A tyrosine on a loop of the target, flanked by a tryptophan and a proline, lay against both CDR1 and CDR2 of the starting nanobody. The target was an OB-fold domain-containing protein from an Alcaligenaceae bacterium, possibly just one domain of it. Every structure and effect on binding described here is a computed, presumably reasonable guess, and none was measured.

Target sequence: MPENDLFQSDPYVVAHPRALPFWEASERDCLLLPRCTSCGNAHWYPRSFCPHCHAENIVWRKASGQGHIYASSALRWRGEQYIVAYITLEEGPVMLTNIVECSIEQAAIGEPVAVQFVRIGRGRKVPVFGLNSR

Starting nanobody: QVQLQESGGGLVQAGGSLRLSCAASGSIFEDLDVGWYRQAPGKQRELVAVIGFILPMEADSVKGRFTISRDNAKNTVYLQMDSLRPEDTAVYYCNAMDTGYKPREYWGQGTQVTVSS

Structure prediction before any mutation:
């Protein structure tokens, strides 16, 4: 069954061609961030220019996958809880994603987290975060 | 600096519909993560819907009743609210995060939604 073919037609992958390296790396369980080679700062959302210094020398660099919770909220439907959170990444940028395998009470502001990757249906893998407390 | 303005609230009978709007000024809205939150009297503010770059869960918030969408040409995010119930009564807030070099969170002033039985 050619399940990998659905990556190439995934709406999030197709809609943002500039971000293709991010999604390709996610298929390999690797978190990438855009980084400016003129000022050295990482940023998020992916752009063709640095939001700090406006230079256009942007490369994709592997991120550590470590961070901490900036803010989190629970979203509930039919008894299931989904945690939506802003994560401050070790590299500086803030990323909106999910926290998994914990309760909203455990997902407190400042808690350390680490990236893991999950597949959305038969389409793309996405980065989500889990608590680092082991 | 970004300023957010919600509109579209009001009084509606149960079973009715409203569309809330969140318009941004002072920045390009298209590259921001945007959420809708609500707060009923005496309760904590809770997330209702979110639209962002990565999120696998944006469309599941209130399945079948609320839909979040974005119109980049108008620099506006919408919350379509159908099949409203009295328990949906709350002040609804738009939130955006500028995740550039120095992350900044922005909140609107809120719009009241009142659903009568």
């Amino acid at each position: 069954m050619p399940e990998n073919d659905l990556f190439q037609s995934d709406p999030y992958v197709v809609a943002h061609p500039r971000a293709l390296p991010f999604w390709e790396a996610s298929e390999r369980d690797c978190l990438l961030l855009p980084r400016c080679t003129s000022c050295g700062n990482a940023h998020w959302y992916p752009r063709s220019f640095c939001p700090h210094c406006h230079a256009e020398n942007i490369v994709w660099r592997k991120a550590s996958g470590q961070g901490h919770i900036y803010a989190s909220s629970a979203l509930r439907w039919r008894g299931e809880q989904y945690i939506v959170a802003y994560i401050t990444l070790e590299e500086g940028p803030v990323m909106l994603t999910n926290i998994v395998e914990c309760s909203i009470e455990q997902a407190a502001i400042g808690e350390p987290v680490a990236v893991q990757f999950v597949r959305i249906g038969r389409g793309r893998k996405v980065p989500v975060f889990g608590l680092n407390s082991r | 600096q970004v300023q957010l303005q919600e509109s579209g609230g009001g009084l509606v009978q149960a079973g009715g519909s409203l569309r809330l709007s969140c318009a941004a000024s002072g920045s390009i809205f298209e590259d921001l993560d945007v959420g809708w939150y609500r707060q009923a009297p005496g309760k904590q503010r809770e997330l209702v819907a979110v639209i962002g770059f990565i999120l696998p869960m944006e469309a599941d918030s209130v399945k079948g009743r609320f839909t979040i969408s974005r119109d980049n040409a108008k620099n506006t995010v919408y919350l379509q609210m159908d099949s409203l119930r009295p328990e949906d009564t709350a002040v609804y807030y738009c939130n955006a995060m500028d995740t550039g070099y120095k992350p900044r969170e922005y909140w609107g002033q809120g719009t009241q939604v009142t659903v009568s039985s």

Numbering runs sequentially along each chain and follows no antibody scheme, which makes that target tyrosine Y45. Each design applied one or more swaps to the template, the best nanobody up to that point, and was compared with it.

The first design was G100→L + Y101→Q, in CDR3. G100 had only grazed target W44 and H52, while Y101 had rested on target N41 and H52, with a backbone hydrogen bond to the histidine. Predicted binding was about the same, so the template stayed. L100 lay against target P51 and H52, and Q101 hydrogen-bonded to target N41. These gains may have been offset by losses elsewhere, including the backbone bond from binder F53 to target Y45.

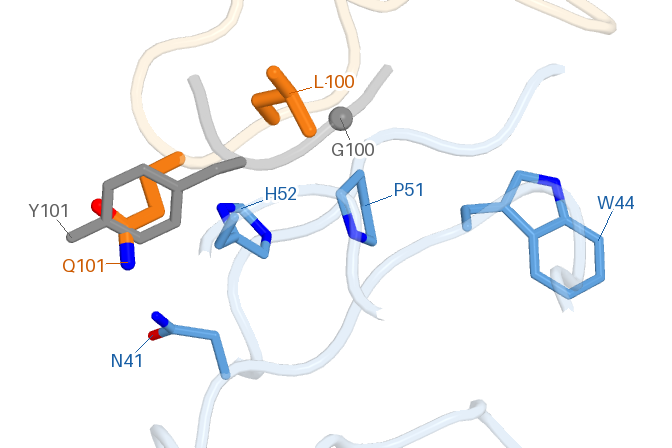
G100→L + Y101→Q beside target N41, W44, P51 and H52, with old side chains in gray, new ones in orange and target residues in blue. In every panel, a dashed line is a polar contact in that particular model; a bond that most other predictions lack is treated as absent in the text.

Next came D31→M + Y101→Q. In CDR1, D31 had leaned on target Y45, and Y101 again began against target N41 and H52. This was a better predicted binder and became the template. M31 stretched across target Y45 and R47, while Q101 touched target P51 and H52 and hydrogen-bonded to the proline's backbone. A flexible, nonpolar methionine plausibly suited the tyrosine ring and the arginine's hydrocarbon stem, though this design alone could not divide the credit.

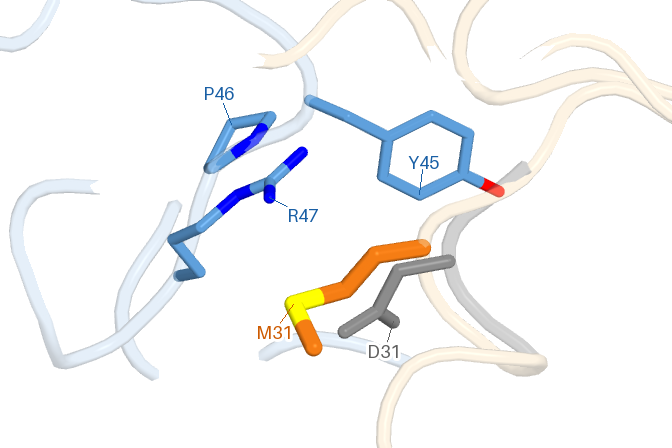
D31→M near target Y45, P46 and R47.

D33→Y + V50→G altered a CDR1 aspartate that sat against target Y45, Y86 and L96, and a CDR2 valine that touched target V84. The result was a far poorer predicted binder and was dropped. No reliable bound arrangement emerged, so there were no new contacts to read. The tyrosine may have crowded the interface, or the glycine may have removed support from CDR2.

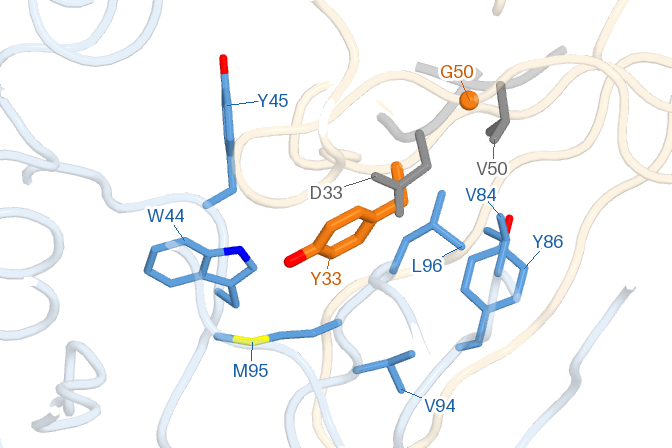
D33→Y + V50→G with target Y45, V84, Y86 and L96.

P103→K replaced a CDR3 proline that lay on target Y70 and V94. It gave a poorer predicted binder than the template and was not kept. The lysine still reached target V94 and hydrogen-bonded to the backbone of target G92, but it left Y70, and binder M31 lost its contacts. Proline's compact, rigid ring probably fitted this largely nonpolar patch better than a long charged chain.

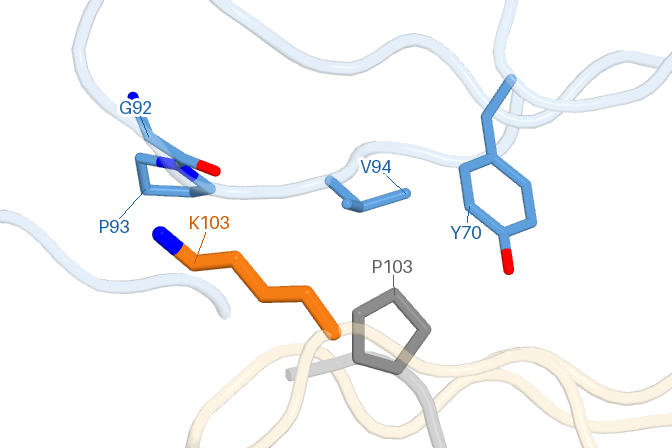
P103→K beside target Y70, G92 and V94.

I54→D changed a CDR2 residue nestled among target F22, W44, M95, V126 and P127, with a backbone hydrogen bond to target R124. The nanobody became a far poorer predicted binder, and the swap was discarded. The pose shifted, leaving the aspartate only brushing target Y12 and H16. Burying a carboxylate in that hydrophobic pocket would mean stripping away its water with little in return, which likely explained the move.

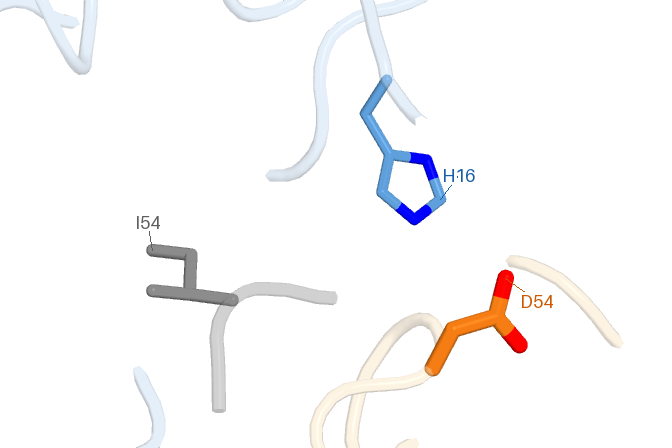
I54→D near target H16, with the old binder laid onto the new pose.

D33→P acted alone on the aspartate next to target Y45, Y86 and L96. This design was a far poorer predicted binder, leaving the template in place. Proline touched the same target residues, yet the nanobody shifted, and the hydrogen bond from binder R70 to target Y45 disappeared. Proline restricts the backbone and has no amide hydrogen, so it may have disturbed the end of CDR1.

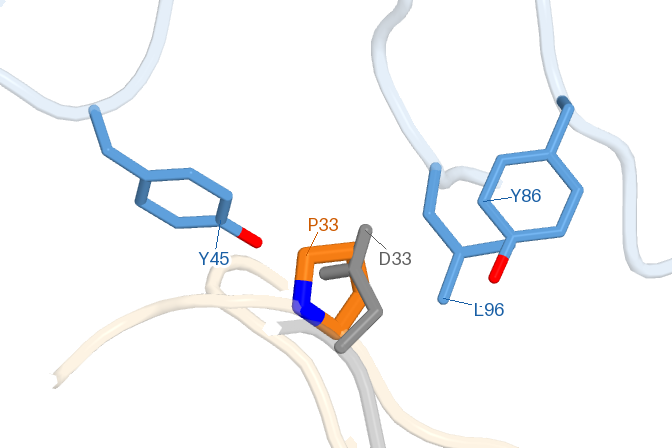
D33→P among target Y45, Y86 and L96.

In M31→I + D33→W, the methionine had covered target Y45 and R47, and the aspartate had met target Y45, Y86 and L96. The pair made a poorer predicted binder and was set aside. In the altered pose, I31 had no consistent partner and W33 touched target Y86 and L96, while binder I54 came away from target W44 and M95. The large indole may have wedged CDR2 outward, although the loss of methionine could also have contributed.

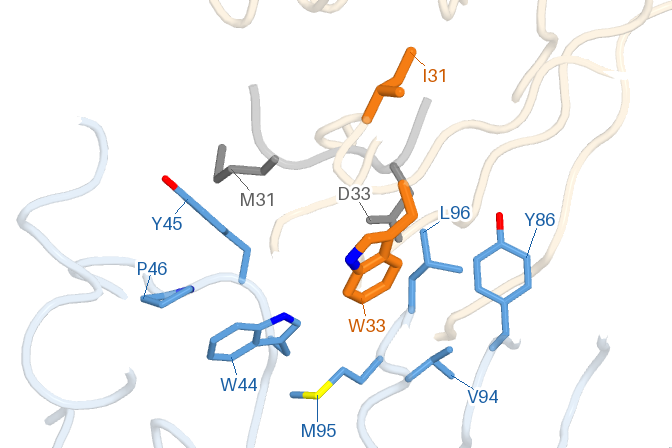
M31→I + D33→W with target W44, Y45, Y86, M95 and L96.

G52→F added a ring in CDR2, where glycine had made only glancing contact with target Y12, Y45 and L96. A far poorer predicted binder resulted, and the glycine stayed. F52 lay on target L96, but the pose moved, separating binder F53 from target P46 and binder I54 from target W44. In this template, making room for the ring apparently cost the neighbors their fit.

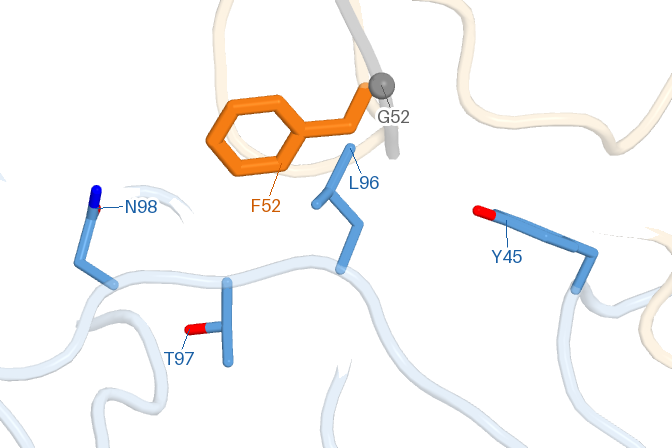
G52→F near target Y45, L96, T97 and N98.

The next design was F53→H + G100→E. Binder F53 had filled a hollow lined by target H16, A19, F22, W23, W44, Y45 and P46, and G100 had made a backbone hydrogen bond to target H52. It was a poorer predicted binder and went no further. H53 retained only target Y45, while E100 touched target P51 and formed a salt bridge with target R47. The new ion pair probably could not repay the packing lost with a smaller, more polar ring.

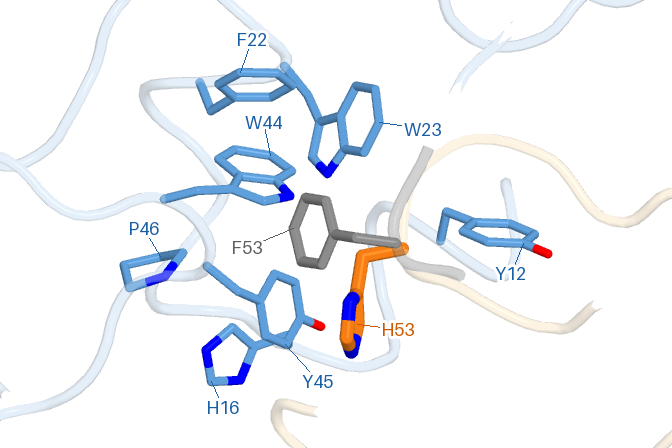
F53→H with target H16, F22, W23, W44, Y45 and P46.

M31→D restored the original aspartate where methionine had spanned target Y45 and R47. The reversal produced a poorer predicted binder, so M31 remained. D31 formed a salt bridge with target R47 but did not touch Y45. Because Q101 was unchanged, this comparison isolated methionine as a contributor to the earlier gain. Nonpolar coverage here seemed to be worth more than pairing the charges.

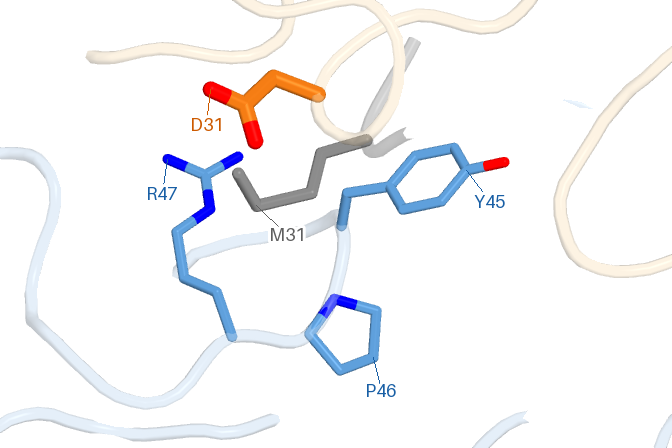
M31→D beside target Y45, P46 and R47.

F53→M + T99→I combined a swap in the aromatic hollow around target W23, W44 and Y45 with one in CDR3. There, T99 had touched target Y86 and V94 and hydrogen-bonded to the valine's backbone. The template stood, since this was a far poorer predicted binder. M53 reached only target H16, W44 and Y45, and I99 scarcely met target W44. A less fully occupied hollow and the loss of threonine's hydroxyl were both plausible causes.

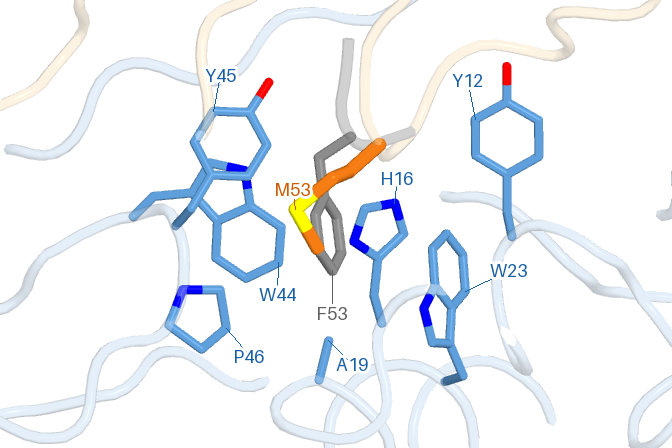
F53→M with target H16, A19, W23, W44, Y45 and P46.

I54→Q + Q101→Y followed. The isoleucine had occupied the pocket around target F22, M95 and P127, and the glutamine had lain along target P51 and H52. The design proved a far poorer predicted binder and was rejected. Q54 touched target W23 and P127 and hydrogen-bonded to the backbone of target L96, while Y101 returned to target N41 and H52. The swaps were not separated, but the result fitted the earlier suggestion that this pocket disfavored polar groups.

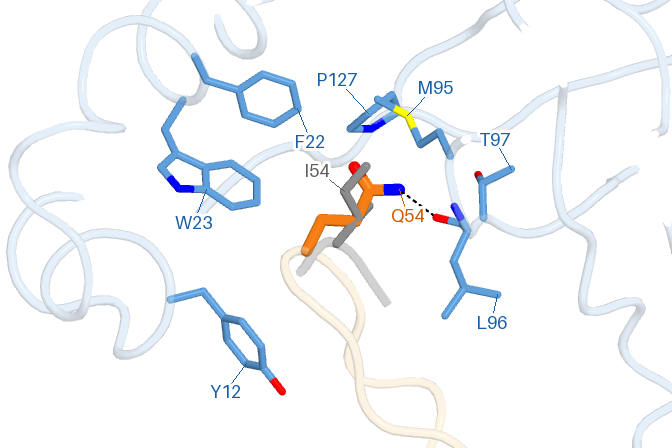
I54→Q among target F22, W23, M95, L96 and P127.

L32→R + A59→K lengthened two lightly engaged side chains: L32 in CDR1 had skimmed target Y45, and A59 in CDR2 had skimmed target L75. Together they made a better predicted binder, which took over as the template. R32 now lay on target Y45 and K59 on target L75, presumably using their long stems to close gaps. Hydrogen bonds appeared from binder D33, Y37 and N95 to target Y45, S73 and Y86, respectively, while binder M31 lost its contacts. Neither swap could be credited alone.

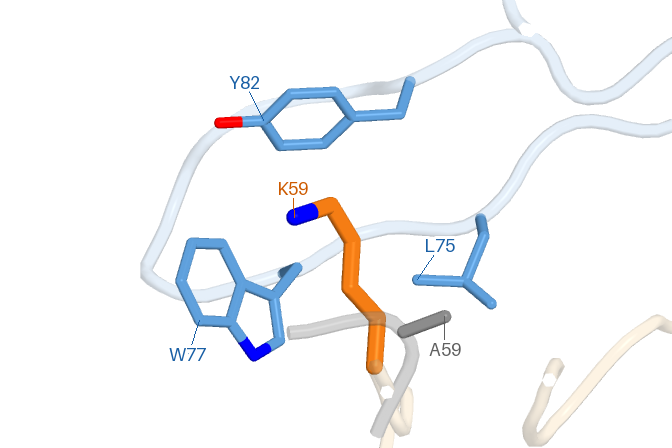
A59→K near target L75, W77 and Y82.

F53→L + L55→V trimmed two CDR2 residues. F53 had been touching target H16, A19, W44, Y45 and P46, and L55 had rested on target L96 and T97. This was a far poorer predicted binder than the new template and was abandoned. L53 met target H16, W23, W44 and Y45, and V55 kept the leucine's partners. In CDR3, T99 lost a hydrogen bond to target R47 and E105 left target Y86. These modest changes did not explain so large a drop.

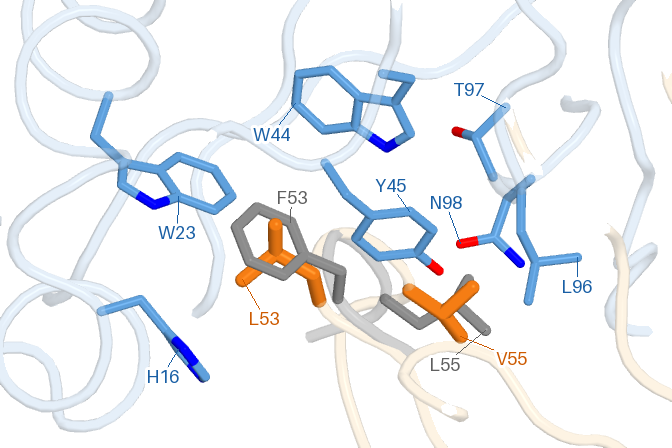
F53→L + L55→V with target H16, W23, W44, Y45, L96 and T97.

P56→M replaced a CDR2 proline that touched target I120. It yielded a better predicted binder and was carried forward as the template. The methionine itself hardly reached target Y12, but binder I54 gained target V126, and binder M57 settled on target L75 and Y82, while some other contacts lapsed. The benefit was probably indirect, with the removal of proline letting the loop reseat its neighbors.

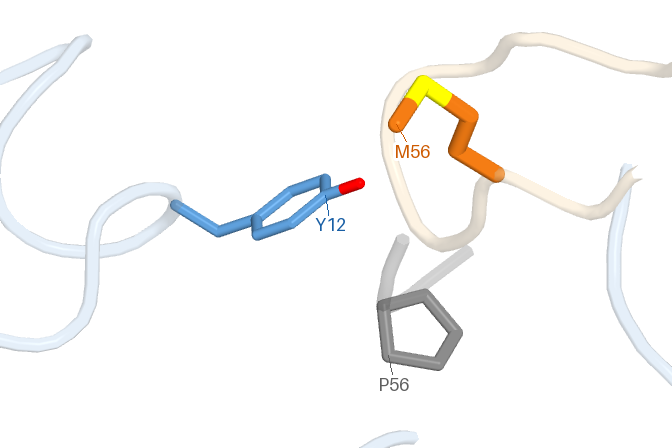
P56→M near target Y12, with the old binder laid onto the new pose.

F53→Y added a hydroxyl to the ring lying among target H16, A19, F22, W23, W44, Y45 and P46. The design was neither a better nor a poorer predicted binder, and phenylalanine was retained. Tyrosine kept most of those partners but lost target F22 and W23. The hollow seemed to accept the similar ring without rewarding its polar tip.

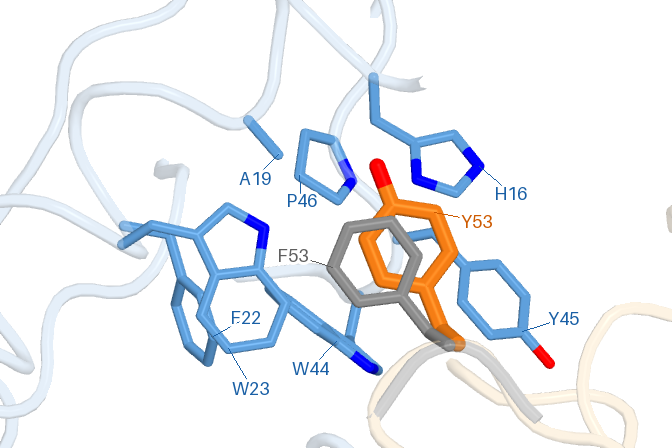
F53→Y among target H16, A19, F22, W23, W44, Y45 and P46.

G52→W + Q101→T changed a glycine that just brushed target Y12 and L96, and a glutamine hydrogen-bonded to the backbone of target H52. It came out as a comparable predicted binder, with no change of template. W52 rested on target L96 and hydrogen-bonded to its backbone, T101 touched target H52, and binder I54 lost target M95 and T97. Bulk alone therefore could not explain the earlier G52→F result. The indole's hydrogen bond, the changed template or the accompanying swap may have made the difference.

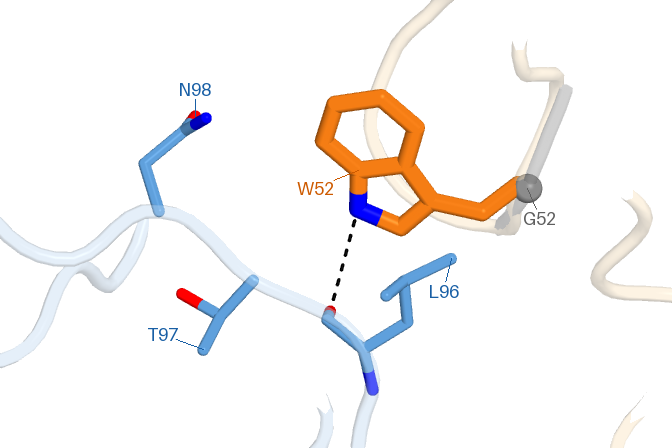
G52→W beside target L96, T97 and N98.

D33→S + F53→L altered the aspartate that hydrogen-bonded to target Y45 and touched target L96, along with the phenylalanine in the aromatic hollow. Predicted binding was essentially unchanged, and the template was kept. S33 stayed on target L96 and made a backbone hydrogen bond to target Y86, while L53 held all of phenylalanine's partners except target P46. Leucine could evidently fill the hollow in this setting, so its earlier poor showing may have depended on L55→V or on the older template.

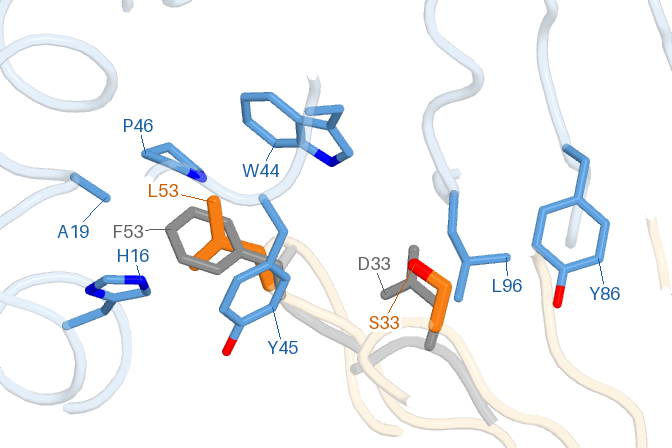
D33→S + F53→L with target H16, A19, W44, Y45, Y86 and L96.

The best design overall was the template that emerged from P56→M, carrying D31→M + L32→R + P56→M + A59→K + Y101→Q. It was a far better predicted binder than the starting nanobody, and its interface was modelled with confidence.

Final nanobody: QVQLQESGGGLVQAGGSLRLSCAASGSIFEMRDVGWYRQAPGKQRELVAVIGFILMMEKDSVKGRFTISRDNAKNTVYLQMDSLRPEDTAVYYCNAMDTGQKPREYWGQGTQVTVSS

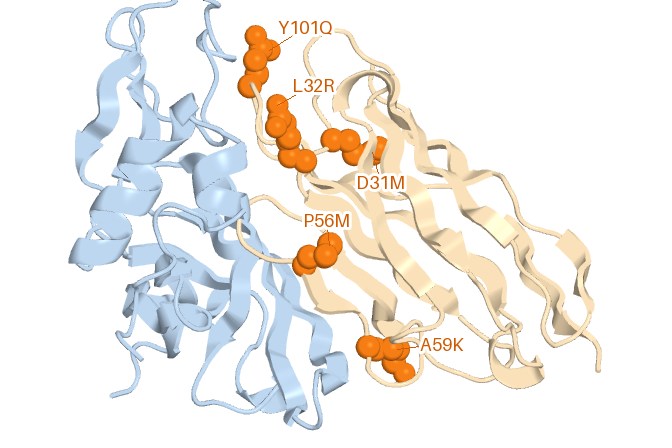
The final complex, with the target in pale blue, the binder in pale orange and side chains that differ from the start as orange spheres.

For this target, the predictions favored a hydrophobic CDR2 at the heart of the interface. Binder position 53 suited phenylalanine or tyrosine against target W44, Y45 and the nearby helix, with leucine tolerated in one setting. Position 54 suited isoleucine against target M95, V126 and P127. Beside target Y45, a small polar residue, aspartate or serine, fitted position 33. Methionine was preferred to aspartate at 31, although it had no steady contact in the final model.

Around that core, the predictions favored the long side chains R32 and K59, tested only as a pair, and methionine over proline at 56. Binder L47, V50 and M57 covered the target strands around L75, Y82 and V84, while binder D60 hydrogen-bonded to the backbone of target R76, R78 and G79. In CDR3, M97 and P103 supplied nonpolar contact with target V94, and T99 and Q101 bonded to the target backbone. The changes to avoid, several tested only in pairs, were polar or charged side chains at 54, histidine or methionine at 53, proline or large aromatics at 33, and lysine at 103. Rings at 52 brought no predicted gain, and neither did giving up nonpolar contact for a salt bridge to target R47.